User: The target is an RNase III domain-containing protein, possibly just one domain of it: MALTEFLLARIDEDEAACASLEDESGPPTPWSRSRLLTECAVRRRIITLAYEATGYDMTADLERDSNDRAESGIAFVGDRILRALATPYAQHPDFDPAWRT
The starting design is an 86-residue minibinder: SPAYRYLAVLEVKAKDARQREELRPLLMQLAERFRAEVRSKGDTLALHYRVASKEEADRRNDEAIRFLEENGQAGAEYSPFTLPLN

In silico complex, binder last:
């Protein structure tokens, strides 16, 4: 299971758990359903940005190698962000110890 | 246009460099069919394409996996997923 796939599965589970919560009247609190669902949506956007920053290079030309973005500073940060986002799930049975920061 | 809300991804981790070279032309055929990009990182190749829904991403990723398996790519690790673009 790829790290990005694992993260998205964990967020799906978190959203399902949040959906079972009752909405509270009054202003949102840090633990309200709407605040927690917004946090999940933000995490998904962060995952998209970090994934696009990782070191995948274009391989459209089979006779030419393109630059490997895996060694760039942008790719390193993208990978580190994805691994950091996995930290809360380190005890999950599908977690891979190679993802530890 | 704004109809495409998702990035569909199929990552394919080759078991070795030989399988990676066998995978590349097969992924290029899929990319032509899907209007997708083929990208690489180490032993992993990825098919990237935009879709309007997760259901379409799931269907196309399933089609792609079946195509690869039918063309002798058992032993690769497949990781399909879908990222929101907004």
């Amino acid at each position: 299971m790829a790290l990005t796939e694992f993260l998205l599965a964990r967020i799906d589970e978190d959203e399902a758990a949040c959906a079972s919560l009752e909405d509270e009247s009054g202003p949102p609190t840090p633990w309200s359903r709407s605040r927690l669902l917004t946090e999940c949506a933000v995490r998904r956007r962060i995952i998209t940005l970090a994934y696009e920053a990782t070191g995948y290079d274009m391989t459209a030309d089979l006779e030419r190698d393109s630059n490997d973005r895996a060694e760039s500073g942008i790719a390193f940060v993208g990978d580190r962000i994805l691994r950091a986002l996995a930290t809360p799930y380190a005890q999950h049975p599908d977690f891979d110890p190679a993802w530890r920061t | 246009s704004p109809a495409y809300r998702y990035l569909a991804v199929l990552e394919v981790k080759a078991k070795d460099a030989r399988q990676r070279e066998e995978l590349r032309p097969l992924l290029m055929q899929l990319a032509e069919r899907f209007r997708a990009e083929v990208r690489s990182k180490g032993d992993t190749l990825a098919l990237h394409y935009r879709v309007a829904s997760k259901e379409e991403a799931d269907r196309r990723n399933d089609e792609a996996i079946r195509f690869l398996e039918e063309n002798g790519q058992a032993g690769a690790e497949y990781s399909p997923f879908t990222l929101p673009l907004n």
How does it sit?

Model: Mainly through its strands. Binder Val9, Phe81 and Leu83 gather around target Tyr51, with Phe81 also against the target's helical Thr4, Glu5 and Leu8. The binder's second strand runs along target residues 56 to 58. All structures and binding effects here are computed, not measured, and may be mistaken.

User: What does E11N/R24V do?

Model: Binder Glu11, on the first strand, hydrogen-bonds to target Tyr51 and Tyr56, while Arg24, on the first helix, rests against target Leu62. Predicted affinity decreases sharply. No reliable pose emerges, so the cause is unclear, though the shorter side chains may not reach their partners.

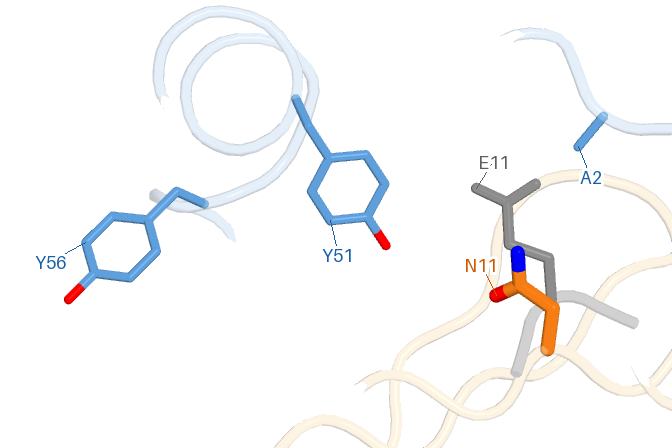
E11N near target Tyr51 and Tyr56, with the old side chain gray, the new one orange and target residues blue. Each close-up shows one of several predicted models, with close polar atoms joined by dashes; the text counts only contacts that most of the models share.

User: And Q73M?

Model: Binder Gln73 lies in a loop with no lasting target contact. Predicted affinity is essentially unchanged. Methionine makes none either, and the starting design stays.

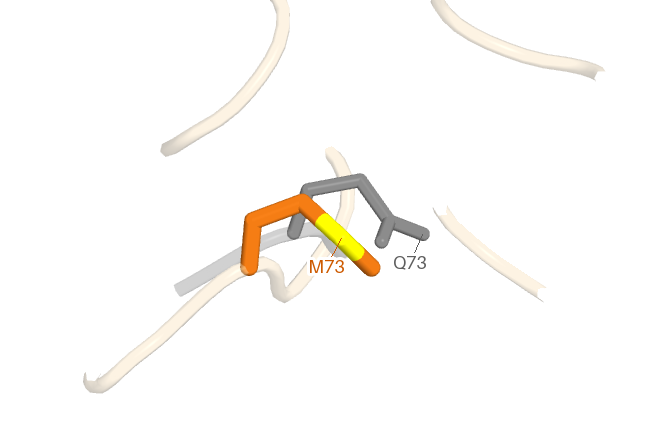
Q73M, with no target residue close enough to draw.

User: What about L7R/L23I?

Model: Binder Leu7, on the first strand, grazes target Glu52; helical Leu23 has no regular partner. This variant is predicted to improve binding and becomes the best design so far. Arg7 lies against Glu52 and forms a salt bridge, the likelier cause, since Ile23 stays uninvolved. Binder Ser40 loses its backbone bond to target Asp57.

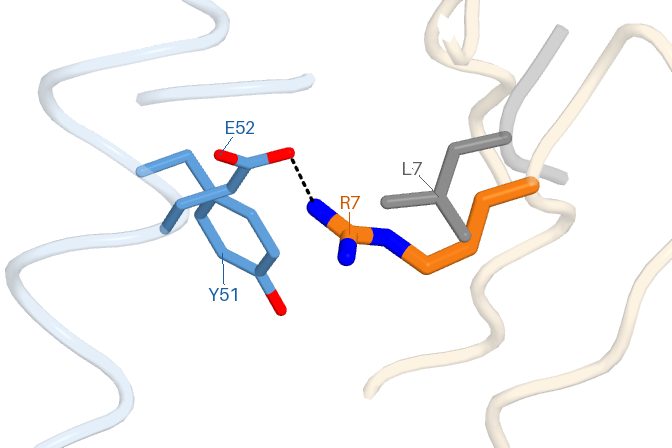
L7R beside target Tyr51 and Glu52.

User: How does E21V/K41L/E77Y fare?

Model: Binder Lys41, on the second strand, salt-bridges target Asp57, and Glu77, on the fourth, hydrogen-bonds to target Met1's backbone. Glu21 has no steady partner. Predicted affinity decreases greatly. Leu41 settles against target Tyr56 and Tyr77 holds no contact, so the lost polar links probably matter.

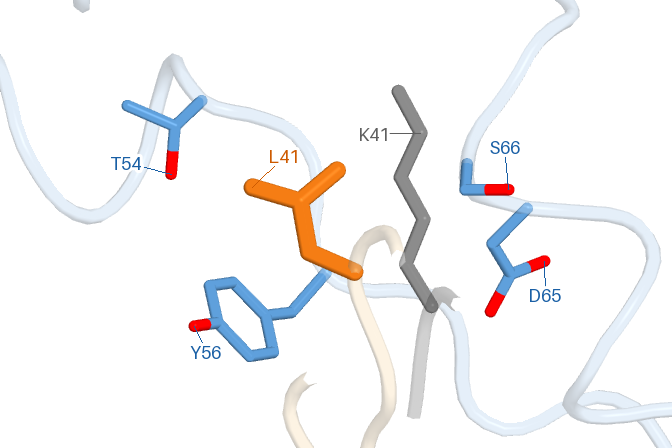
K41L near target Tyr56 and Asp65, with the old binder laid onto the new pose.

User: What happens with S40P/K41E?

Model: Binder Ser40 now pairs backbone to backbone with target Thr59, beside Lys41's bridge to Asp57. The substitutions are predicted to impair binding severely. The pose shifts, Pro40 loses the pairing and Glu41 hydrogen-bonds to target Tyr51. Proline lacks a backbone NH, and Asp57 would repel glutamate; either could be responsible.

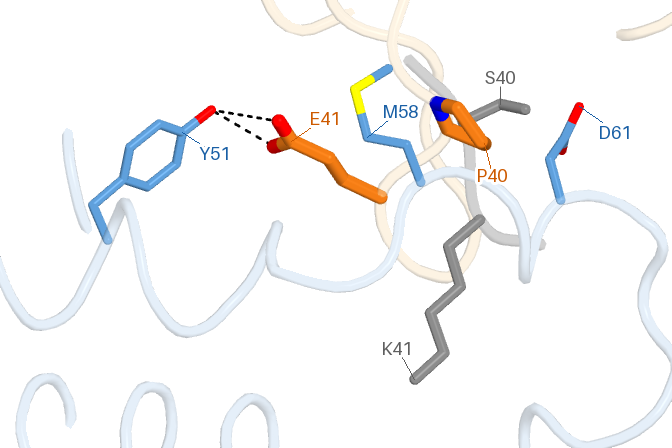
S40P/K41E near target Tyr51, Met58 and Asp61, with the old binder laid onto the new pose.

User: And E37P/F81Y?

Model: Binder Glu37 brushes target Ala60, and Phe81 sits among target Thr4, Glu5, Leu8 and Tyr51. There is a large decrease in predicted affinity. Tyr81 keeps those neighbors, but the pose moves and binder Glu11 loses Tyr51. Proline may distort the second strand, or the added hydroxyl may fit poorly.

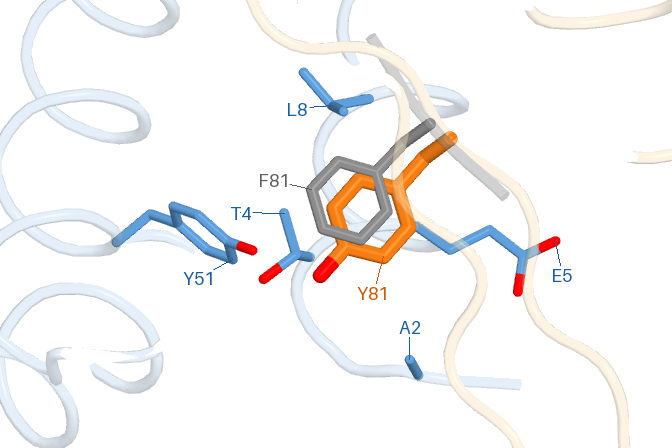
F81Y among target Thr4, Glu5, Leu8 and Tyr51.

User: What does M28Y/E37F do?

Model: Binder Met28, on the first helix, leans on target Asp61, while Glu37 only skims Ala60. Predicted affinity decreases steeply. Tyr28 meets target Leu62 instead, and Phe37 finds no stable partner. The rings may be too bulky beside this stretch of target.

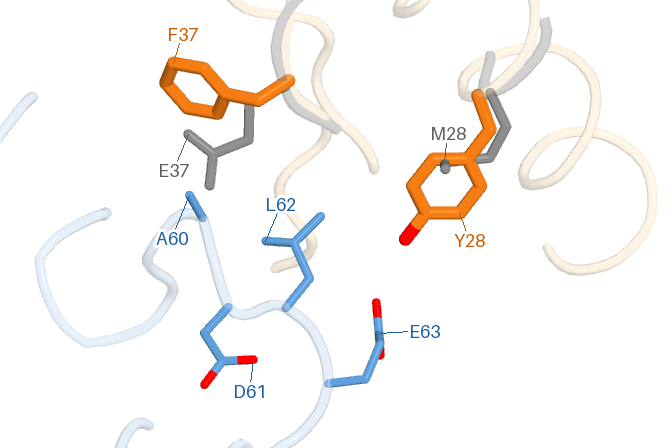
M28Y/E37F near target Ala60, Asp61 and Leu62.

User: What about H48R alone?

Model: Binder His48, on the third strand, rests against target Tyr51. The substitution is predicted to improve binding and is carried forward. Arg48 shows no steady contact here, though binder Pro84 regains a backbone hydrogen bond to target Thr48. Contacts explain little, but a positive charge may suit this acidic surface.

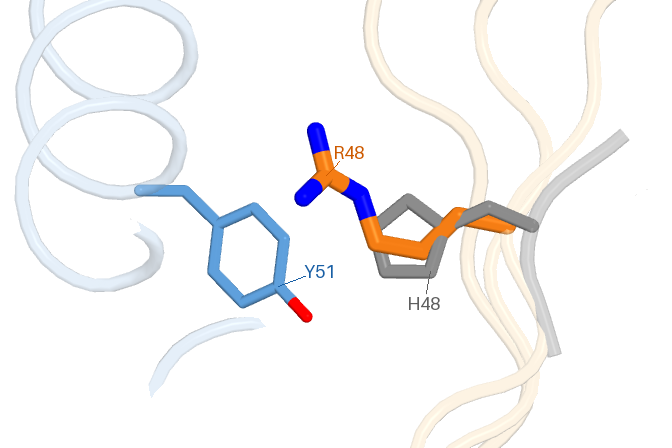
H48R beside target Tyr51.

User: How does E37A/L83Q/P84A fare?

Model: Binder Leu83 lies against target Thr48 and Tyr51, Pro84's backbone bonds to Thr48, and Glu37 is now free. This variant is predicted to impair binding greatly. All the new residues make only glancing contacts. Polar glutamine plausibly fills the hydrophobic spot less well than leucine.

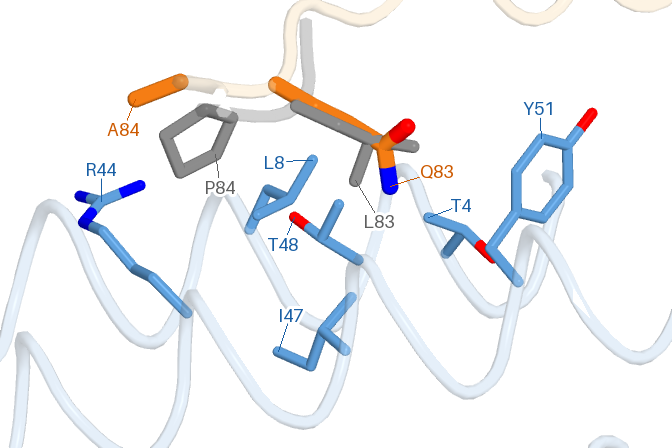
L83Q/P84A near target Leu8, Thr48 and Tyr51.

User: And R20K/T82I?

Model: Binder Arg20 has no consistent partner, and Thr82 just reaches target Leu8. Predicted affinity decreases. The replacements behave much like the originals, so the contacts leave this unexplained.

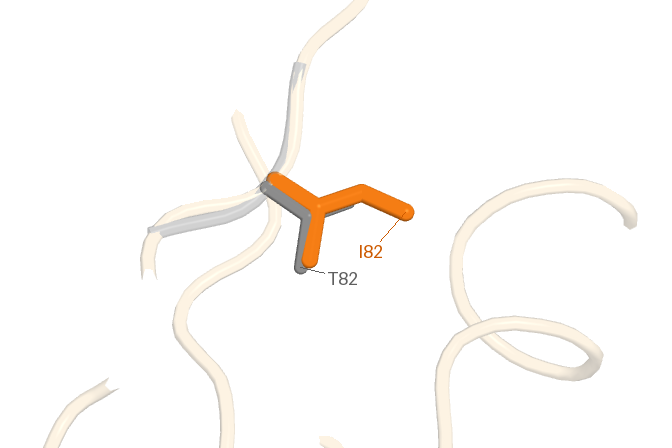
T82I, with no target residue near enough to show.

User: What happens with R5P/E22A/P84L?

Model: Of these binder residues, only Pro84 engages the target, through its backbone bond to Thr48. Predicted affinity increases, making this the best design so far. Leu84 merely brushes Thr48, but binder Arg24 and Val38 now lie against target Asp61, and Arg39 bonds to target Met58's backbone. The gain may be indirect, and no single substitution can be credited.

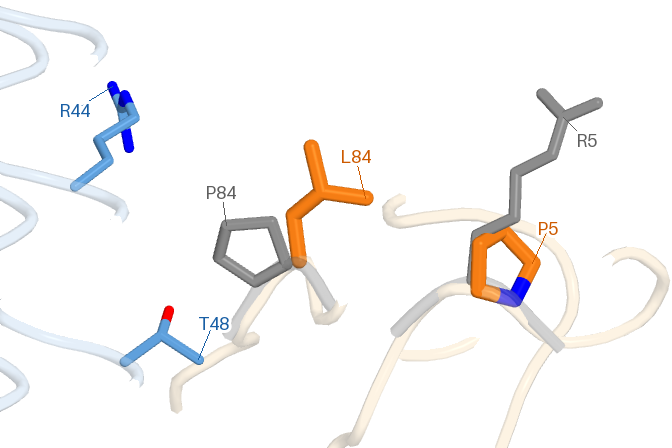
R5P/P84L, with target Arg44 and Thr48.

User: What about R7Q/S79N?

Model: Binder Arg7 salt-bridges target Glu52, and Ser79 hydrogen-bonds to target Glu5 and Ala2's backbone. The pair is predicted to impair binding heavily. Gln7 hardly reaches Glu52, Asn79 keeps only Ala2, and binder Arg24 loses its salt bridge to target Asp61. Losing these acidic partners is the likely cost.

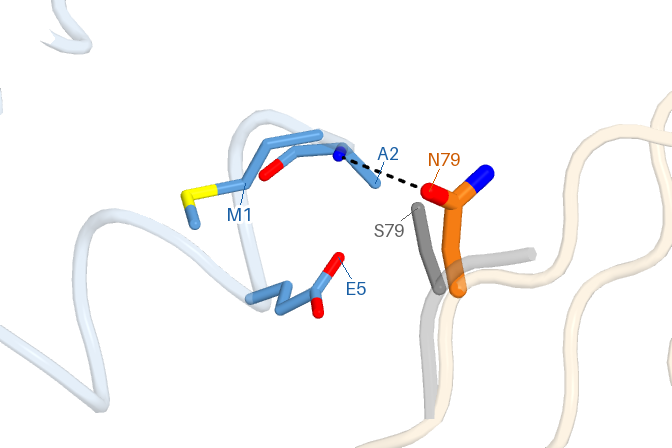
S79N beside target Met1, Ala2 and Glu5.

User: And V9K/V38S?

Model: Binder Val9 presses on target Tyr51, and Val38 pairs its backbone with target Asp61. Predicted affinity decreases drastically, and no dependable pose remains. Valine favors strands and packs compactly, so both roles may suffer.

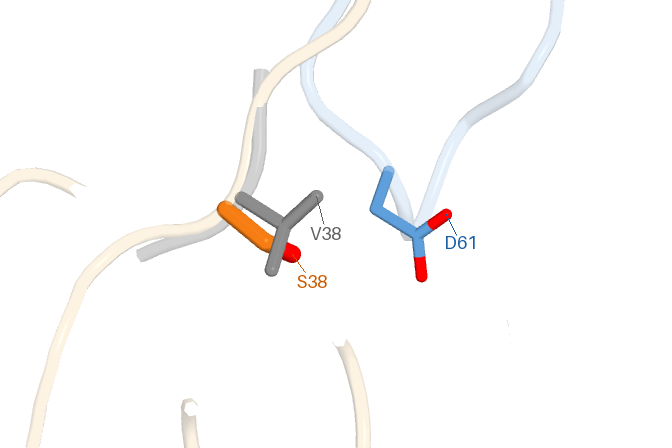
V38S by target Asp61, with the variant laid onto the earlier design's pose.

User: What does R39Q/F81H do?

Model: Binder Arg39 hydrogen-bonds to the backbones of target Gly55 and Met58, while Phe81 occupies its site by target Leu8 and Tyr51. A large decrease in affinity is predicted. Gln39 still touches Met58 but loses those bonds. His81 keeps the same neighbors, though a smaller, more polar ring may suit them less.

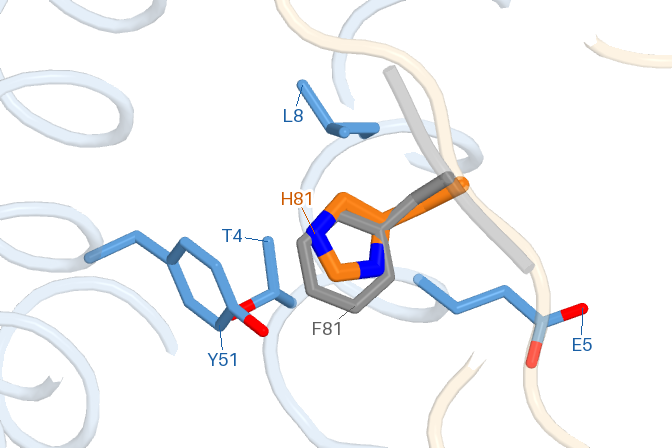
F81H among target Thr4, Glu5, Leu8 and Tyr51.

User: How does R39W/R48F fare?

Model: Binder Arg39 holds those backbone bonds, and Arg48 now salt-bridges target Glu52. The variant is predicted to impair binding. The pose shifts, both rings meet target Tyr56, and binder Arg24 leaves target Asp61. Aromatic packing apparently fails to repay the lost polar links.

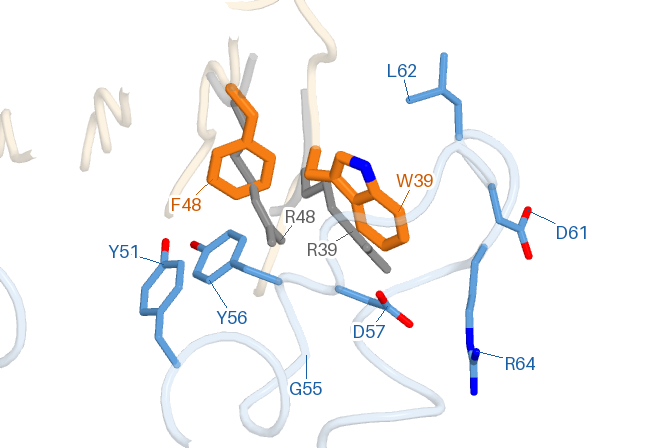
R39W/R48F near target Tyr51, Tyr56 and Asp57.

User: What about E11K/P80K/L84D?

Model: Binder Glu11 hydrogen-bonds to target Tyr51; Pro80 and Leu84 lightly touch target Glu5 and Thr48, respectively. Predicted affinity decreases markedly. Asp84 makes a backbone bond to Thr48, but Lys11 scarcely meets Tyr51 and binder Glu77 loses target Met1. Lysine cannot accept the tyrosine's hydrogen bond, which may contribute.

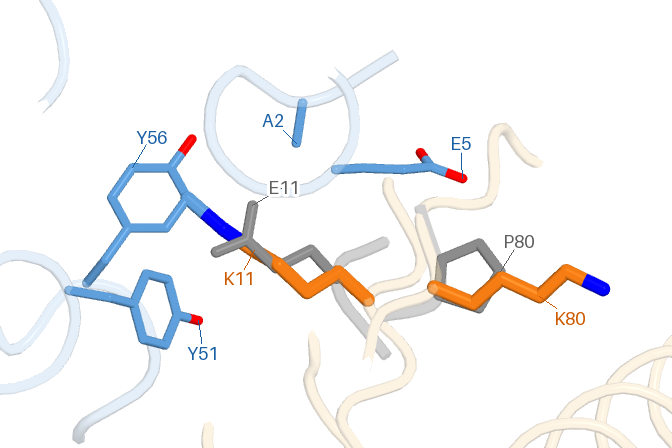
E11K/P80K near target Glu5, Tyr51 and Tyr56.

User: And F81Y/L85K?

Model: Binder Phe81 sits by target Leu8 and Tyr51, and the loop residue Leu85 grazes target Thr48. These substitutions are predicted to impair binding strongly. Lys85 gains a salt bridge to target Glu52, yet binder Glu11 loses Tyr51, as in the earlier Tyr81 variant. That repetition casts suspicion on the hydroxyl without proving it responsible.

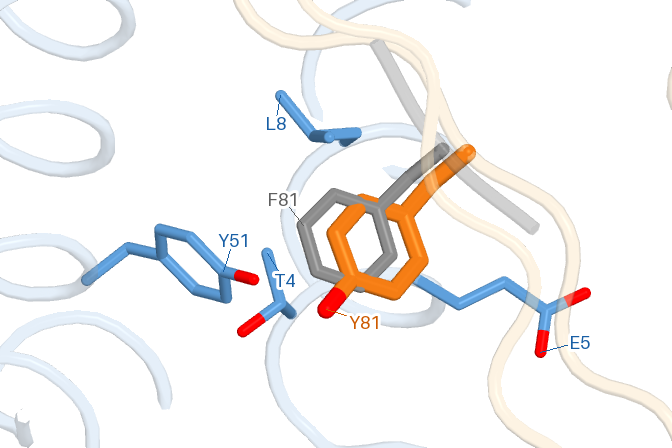
F81Y against target Thr4, Glu5, Leu8 and Tyr51.

User: What happens with R7L/P80R?

Model: Binder Arg7 bridges to target Glu52, and Pro80 skims target Glu5. Predicted affinity decreases. Leu7 loses the bridge, Arg80 adds no firm contact, and binder Glu77 releases target Met1. This fits a preference for arginine at position 7, though that substitution never appears alone.

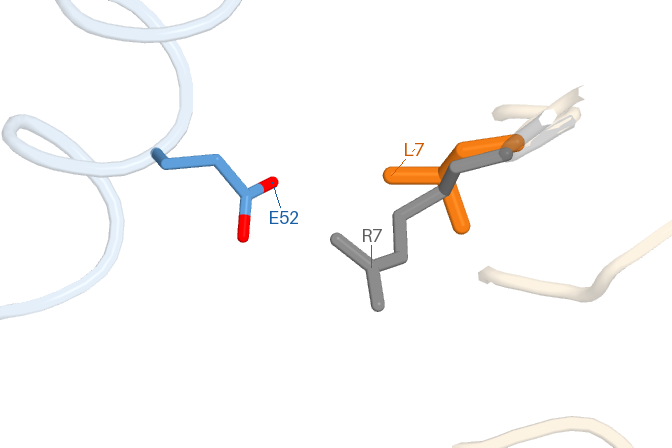
R7L beside target Glu52.

User: Which design comes out best overall?

Model: The one carrying R5P/L7R/E22A/L23I/H48R/P84L, with a confidently modelled interface and much higher predicted affinity than the start: SPAYPYRAVLEVKAKDARQREAIRPLLMQLAERFRAEVRSKGDTLALRYRVASKEEADRRNDEAIRFLEENGQAGAEYSPFTLLLN

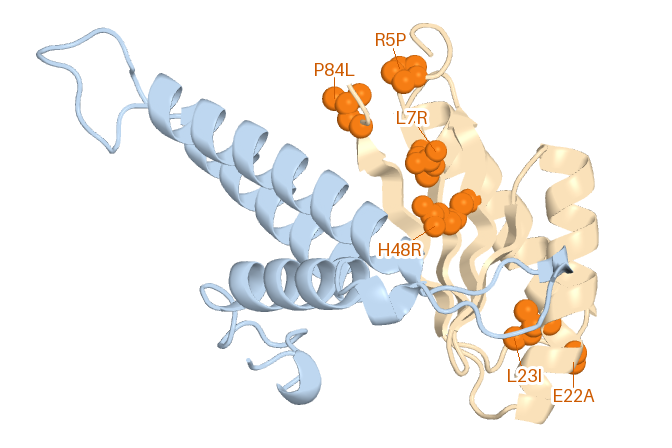
The final complex, with the target pale blue, the binder pale orange and side chains that differ from the start as orange spheres.

User: So what does this target want from a binder?

Model: The predictions favor a hydrophobic core of binder Val9, Phe81 and Leu83 around target Tyr51, with Glu11 accepting a hydrogen bond from it. Around that core they favor positive side chains facing the target's acids: Arg7 and Arg48 at Glu52, Lys41 at Asp57, and Arg24 at Asp61. Binder Val38 and Ser40 pair backbones with target Asp61 and Thr59, Arg39 bonds to the neighboring backbone, and Glu77 and Ser79 hold the target's N-terminus.

They disfavor proline in the second strand, more polar residues at 9, 81 or 83, and trading the charged contacts for hydrophobic ones. Most substitutions come in groups, so these individual preferences remain inferences.